# Editing a nanobody against excisionase

The target is excisionase: MTKIEMVSRYADLARQRSELFLQSGSGWNADIERREKAILGEMAALEAAIKLPVQEEQAIPEMLTIRKAAERTGLSYDCIRKLCLQKKITFVMVGTKYLVNFGKLVDFLNGQGANA

The starting binder is a nanobody, numbered sequentially along its chain: QVQLQESGGGSVQAGGSLTLSCAASGYTENIYLIGWFRQAPGKENEGVAAIDVDGGYKTYADSVKGRFTISRDNAKDTVYLRMNSLKPEDTAIYYCASNVYYPSEGRTKIYWGQGTQVTVSS

Every structure and effect described here is a computed prediction, and none has been confirmed by experiment.

1. Y32S/V53L is predicted to improve target engagement over the starting binder. In CDR1, Tyr32 lies against target Arg17 and hydrogen-bonds to target Glu36, whereas the smaller Ser32 hydrogen-bonds to Arg17 itself. Position 53, in CDR2, makes no lasting contact either way. The binder's Asp52 loses its salt bridge to Arg17, but its Asn99, Gly106 and Thr108 gain hydrogen bonds, so the benefit may be spread across the interface. This design becomes the template, the base for further edits.

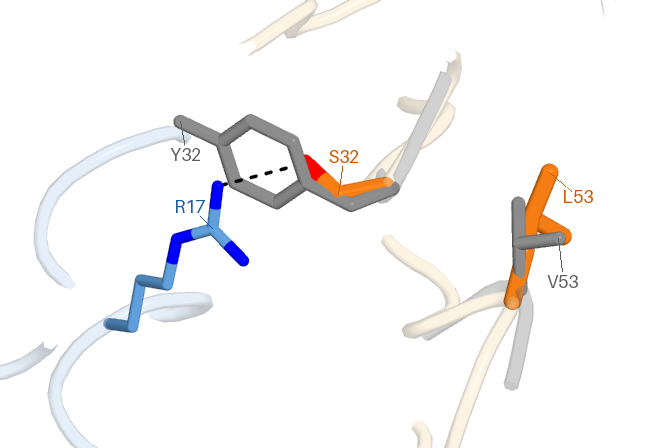
Y32S/V53L near target Arg17, with the old binder laid onto the new pose; in close-ups, old side chains are gray, new ones orange and target residues blue. Each close-up shows one of several predicted models, with close polar atoms joined by dashes; the description keeps to bonds found in a majority of the models.

2. The binder with S32D/Y57I is expected to bind more tightly than the template. Asp32 replaces serine's hydrogen bond with a salt bridge to the positively charged target Arg17. In CDR2, Tyr57 only grazes target Ser18, while Ile57 settles against Ala11, Ala14 and Arg15 on the target helix. Small alanines leave room for a branched hydrocarbon, so either edit could be helping. Both are carried forward.

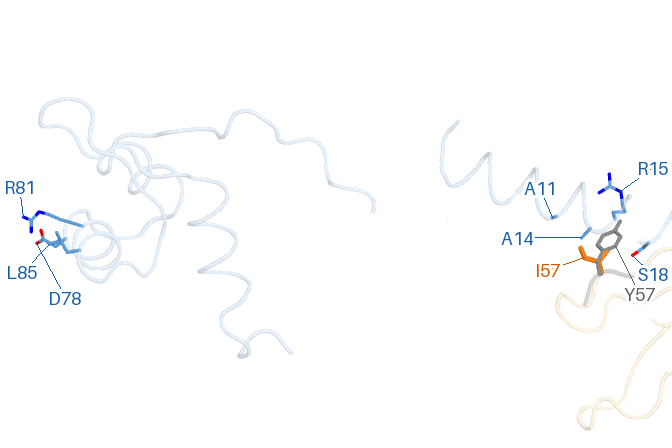
Y57I beside target Ala11, Ala14, Arg15 and Ser18.

3. The computed effect of I34Y/I57V on binding is negative. Valine is one carbon shorter than isoleucine, and it keeps target Ala14 and Arg15 but no longer reaches Ala11. CDR1 position 34 hardly meets target Phe21 with either side chain. It probably points into the nanobody's core, where tyrosine could be too bulky. The template stays.

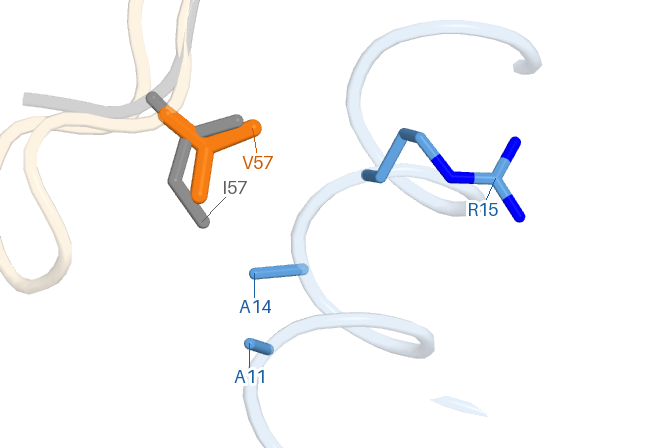
I57V beside target Ala11, Ala14 and Arg15.

4. The D32Y/D52W variant engages the target less strongly than the template in the prediction. Asp52 in CDR2 is only at the edge of contact, while Trp52 lies against target Ala14, Arg17 and Met43 and hydrogen-bonds to Ser18 and the Ala14 backbone. Tyr32, however, gives up the salt bridge to Arg17 and finds no stable partner. The added contacts apparently cannot make up for removing two negative charges near that arginine.

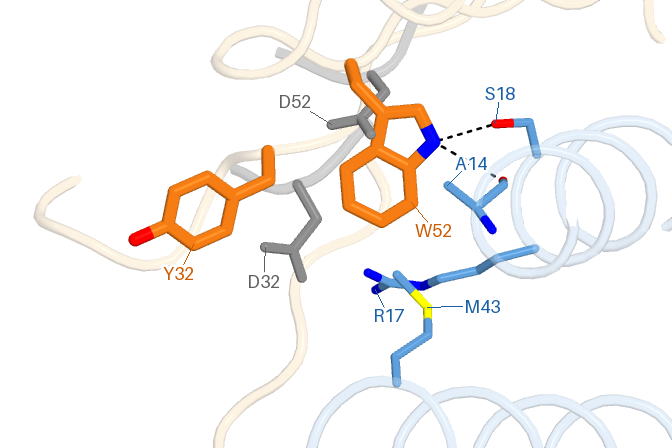
D32Y/D52W with target Ala14, Arg17, Ser18 and Met43.

5. The I57Q/T59N variant is predicted to bind far worse than the template. Polar Gln57 merely brushes target Ala11 and Arg15, losing isoleucine's close fit. Further along CDR2, Thr59 rests on target Ser18, Glu19 and Leu22; Asn59 keeps Leu22 and hydrogen-bonds to Ser18, but leaves Glu19. One hydrogen bond, which must compete with water, seems poor payment for the lost packing.

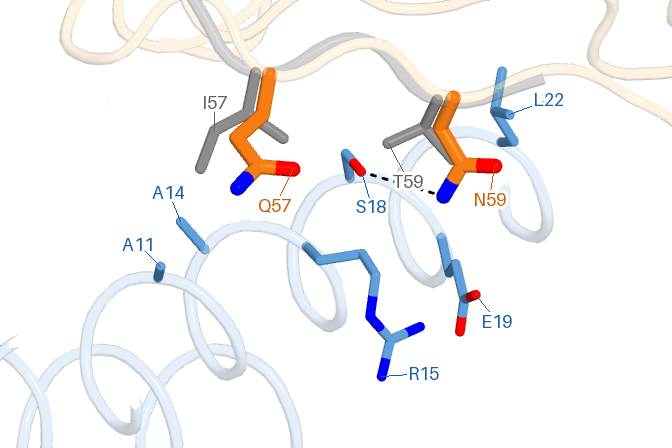
I57Q/T59N along target Ala11, Ala14, Arg15, Ser18, Glu19 and Leu22.

6. For A97I/N99Y, the forecast is strongly unfavorable. In the template's CDR3, Ala97 sits just at the edge of target Phe21, and Asn99 lies against that ring while hydrogen-bonding to target Arg17 and Glu36. The variant has no reliable docked structure, so its contacts cannot be read. Two larger side chains may crowd the space that Phe21 needs.

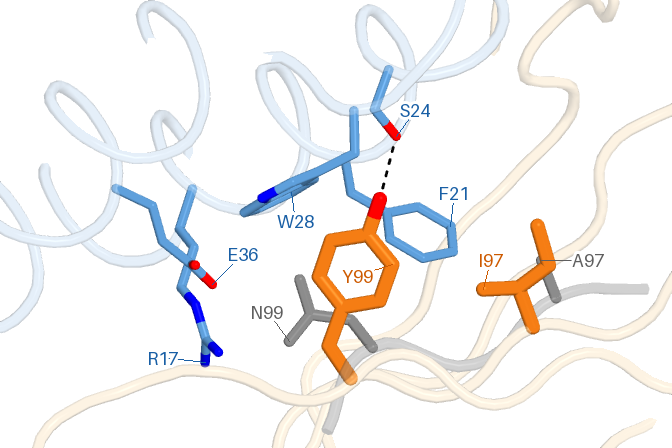
A97I/N99Y near target Arg17, Phe21, Trp28 and Glu36.

7. With A97W/S98A, predicted engagement is greatly reduced. Ala97 and Ser98, at the base of CDR3, make only glancing contact with target Phe21, and the variant cannot be placed on the target with confidence. Serine to alanine removes only a hydroxyl, so the much larger tryptophan is the likelier culprit. A light contact need not mean that there is room to fill.

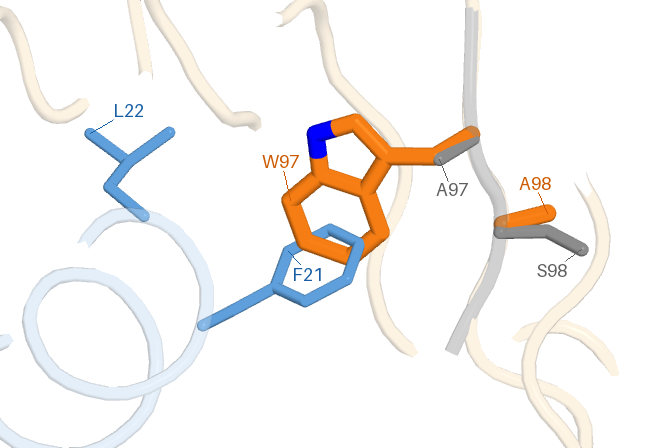
A97W/S98A laid onto the template's pose, near target Phe21 and Leu22.

8. The binder with T59Y/N99M is expected to bind less tightly than the template. Tyr59 keeps target Ser18 and reaches Arg15, but leaves Glu19 and Leu22, and the binder's Ile57 loses its own contact with Arg15. Met99 lies against target Arg17 and Phe21 without asparagine's hydrogen bonds. The binder's Ala50 and Ala97 close in on Phe21, while its Leu33 parts from Arg17. Tyrosine may disturb the CDR2 fit, but the two edits cannot be judged separately.

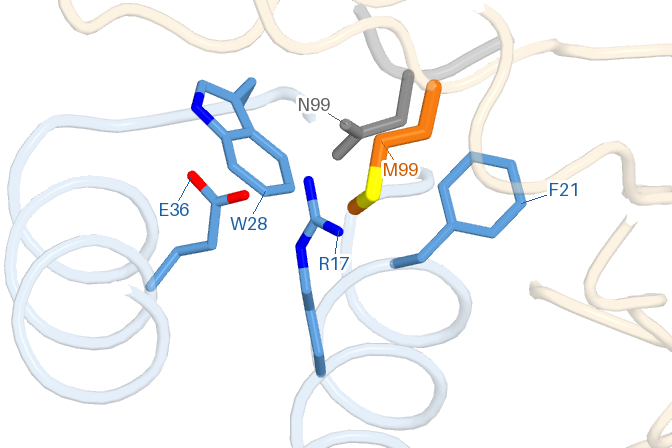
N99M with target Arg17, Phe21, Trp28 and Glu36.

9. The modelled effect of L33M/I34E on binding is sharply negative. In CDR1, Met33 covers the same target residues as Leu33, namely Arg17, Ser18 and Phe21, and position 34 still only skims Phe21. The contacts do not explain the drop. If position 34 faces the nanobody's core, burying a charged glutamate there could unsettle the loop.

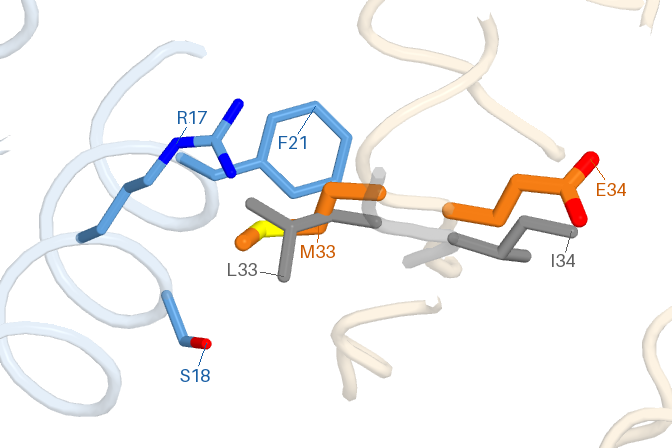
L33M/I34E beside target Arg17, Ser18 and Phe21.

10. The L33D/A97F variant is expected to engage the target far less strongly than the template. No trustworthy pose emerges. Asp33 puts a charge where leucine covers target Arg17, Ser18 and the nonpolar ring of Phe21, and Phe97 adds bulk near the same ring. Either could be harmful, although this is the third design that enlarges Ala97 and loses its pose.

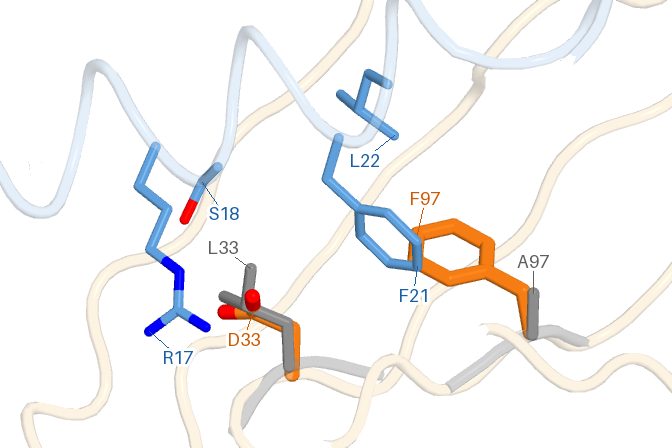
L33D/A97F laid onto the template's pose, near target Arg17, Ser18, Phe21 and Leu22.

11. The D32Y/L33M variant is predicted to bind worse than the template. Met33 again preserves leucine's contacts. Tyr32 lies against target Arg17 and hydrogen-bonds to target Glu36, as in the starting binder, but cannot form a salt bridge. The binder's Asp52 takes over that pairing, while its Asn99 loses a hydrogen bond to Arg17 and CDR2 loses some packing. Asp52 appears to be an incomplete substitute for Asp32.

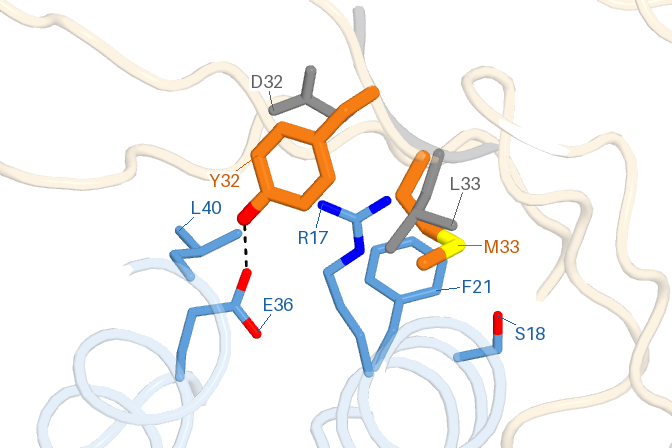
D32Y/L33M with target Arg17, Ser18, Phe21, Glu36 and Leu40.

12. For L33V/Y101D/I110R, the prediction is highly unfavorable. The variant has no dependable pose. Three packing residues change at once: Leu33 shrinks beside target Arg17, Ser18 and Phe21, while in CDR3 charges replace Tyr101, which rests on target Leu40, and Ile110, which rests on target Phe21 and Trp28. Lost nonpolar contact is a plausible cause, but no single edit can be blamed.

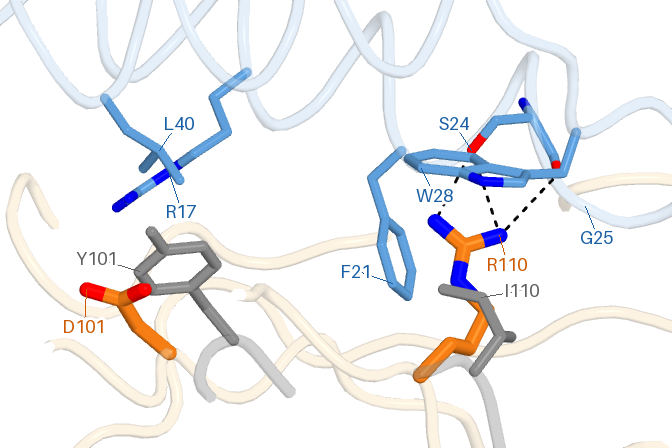
Y101D/I110R with target Phe21, Trp28, Leu40 and neighboring residues.

13. With I57L/N99L, predicted engagement improves on the template. Leu57 holds target Ala14 and Arg15 but releases Ala11, so that contact is not essential. Leu99 gives up hydrogen bonds to target Arg17 and Glu36 and instead touches both Phe21 and Trp28, and the binder's Ala50 and Ala97 also meet Phe21. Leucine plausibly suits this aromatic pair; Met99 in design 8 does not reach Trp28. Both edits enter the template.

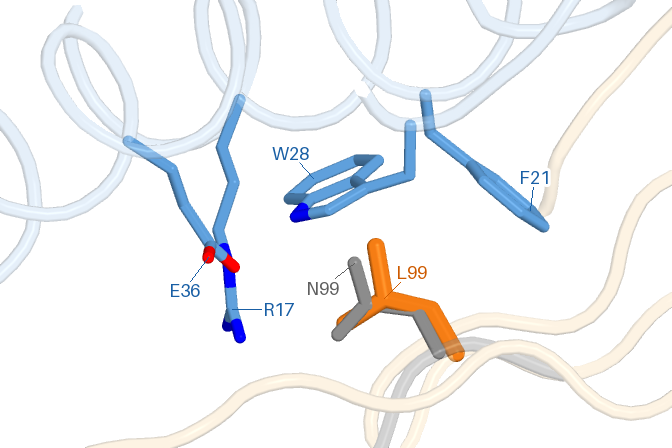
N99L among target Arg17, Phe21, Trp28 and Glu36.

14. The binder with L57W/I110R is expected to bind about as tightly as the template. Trp57 keeps target Arg15 but loses Ala14. Arg110 retains isoleucine's contacts with target Phe21 and Trp28, probably through its hydrocarbon stem, and adds hydrogen bonds to the side chain and backbone of Ser24 in the target loop. A loss and a gain may cancel, or both edits may be neutral. Arg110 is evidently compatible with docking, but the template stays.

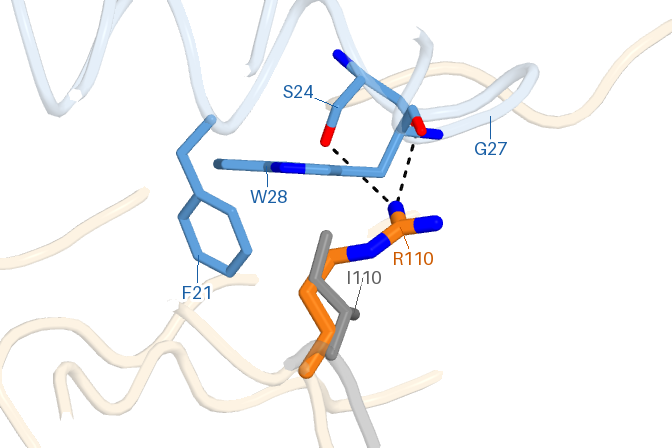
I110R with target Phe21, Ser24, Gly27 and Trp28.

15. The computed effect of L33I/V100N/E105T on binding is positive. In the template, Leu33 touches only target Ser18 and Phe21; Ile33 keeps both and regains Arg17. CDR3 positions 100 and 105 have no persistent contact before or after, though they could influence the loop's shape or charge. Isoleucine offers the most visible explanation, but it is not tested alone. All three edits are carried forward.

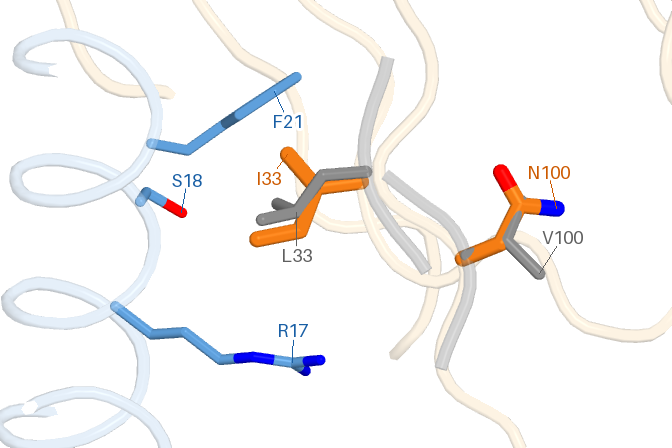
L33I/V100N near target Arg17, Ser18 and Phe21.

16. The D32Y/I33L variant engages the target far less strongly than the template in the prediction. Leu33 touches the same target residues as Ile33. Tyr32 spreads over target Arg17, Glu36 and Leu40 and hydrogen-bonds to Glu36, while the binder's Thr108 loses its own bond to that glutamate. The salt bridge to Arg17 again passes from Asp32 to Asp52. Every design with D32Y falls behind its template, which suggests that the charge at 32 is worth more than a broad aromatic contact.

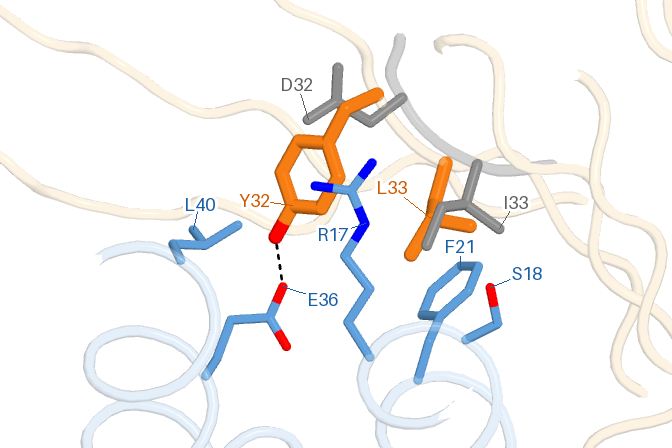
D32Y/I33L with target Arg17, Ser18, Phe21, Glu36 and Leu40.

17. The L57Y/K109Y/I110V variant is predicted to bind worse than the template. Tyr57 adds target Ala11 to leucine's contacts with Ala14 and Arg15. CDR3 position 109 stays clear of the target, and Val110 still meets target Phe21 and Trp28. The binder's Arg107 even gains a salt bridge to target Glu33, although its Ala97 slips off Phe21. The contacts give no clear explanation, but the shorter valine may fit the aromatic pair less snugly.

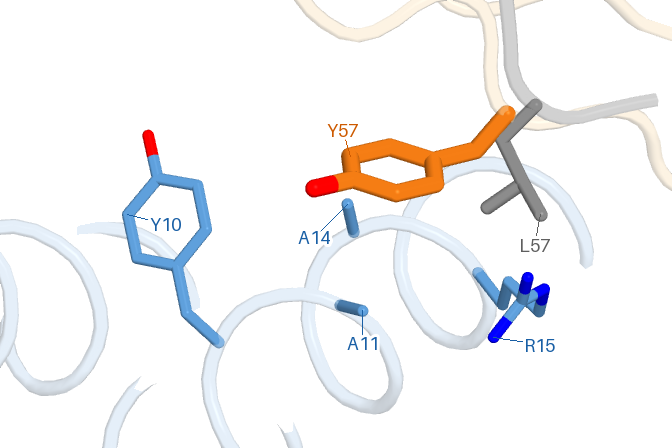
L57Y beside target Tyr10, Ala11, Ala14 and Arg15.

Design 15 is the best overall, with a confidently modelled interface and far better predicted binding than the starting nanobody. It carries Y32D/L33I/V53L/Y57L/N99L/V100N/E105T.

Its sequence is: QVQLQESGGGSVQAGGSLTLSCAASGYTENIDIIGWFRQAPGKENEGVAAIDLDGGLKTYADSVKGRFTISRDNAKDTVYLRMNSLKPEDTAIYYCASLNYYPSTGRTKIYWGQGTQVTVSS

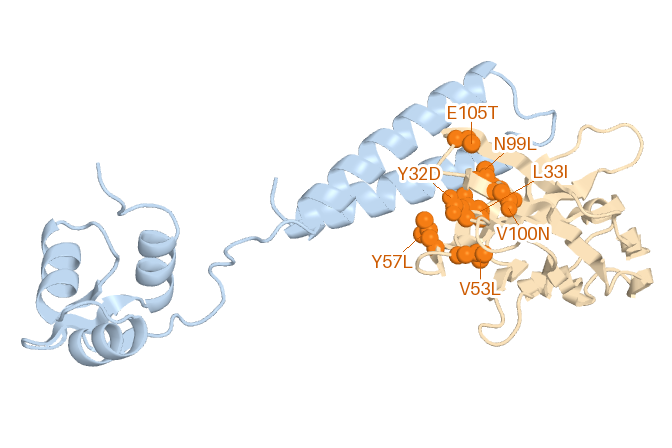
The final complex, with the target pale blue, the binder pale orange and side chains that differ from the start as orange spheres.

For this target, the predictions favor a nonpolar cradle around its Phe21 and Trp28, with a negative charge beside its Arg17. The binder supplies the charge through Asp32 and the cradle through Ile33, Ala97, Leu99, Ile110 and framework Phe37. Along the target helix, they favor leucine or isoleucine at binder position 57, against Ala14 and Arg15, and the compact Thr59, against Ser18 and Leu22. The binder's Tyr101 covers target Leu40, and its Thr108 hydrogen-bonds to target Glu36. Its framework Asn45 and Gly47 bond to the backbone of target Gly25 and Leu22, though these two positions and Thr108 are never varied.

The predictions disfavor designs with tyrosine at binder position 32, a charge at 33 or 101, tyrosine or glutamate at 34, glutamine at 57, or added bulk at 59 or 97. Each of these appears only alongside other edits, so the repeated patterns deserve the most weight: keep the aspartate at 32, and keep 97 small.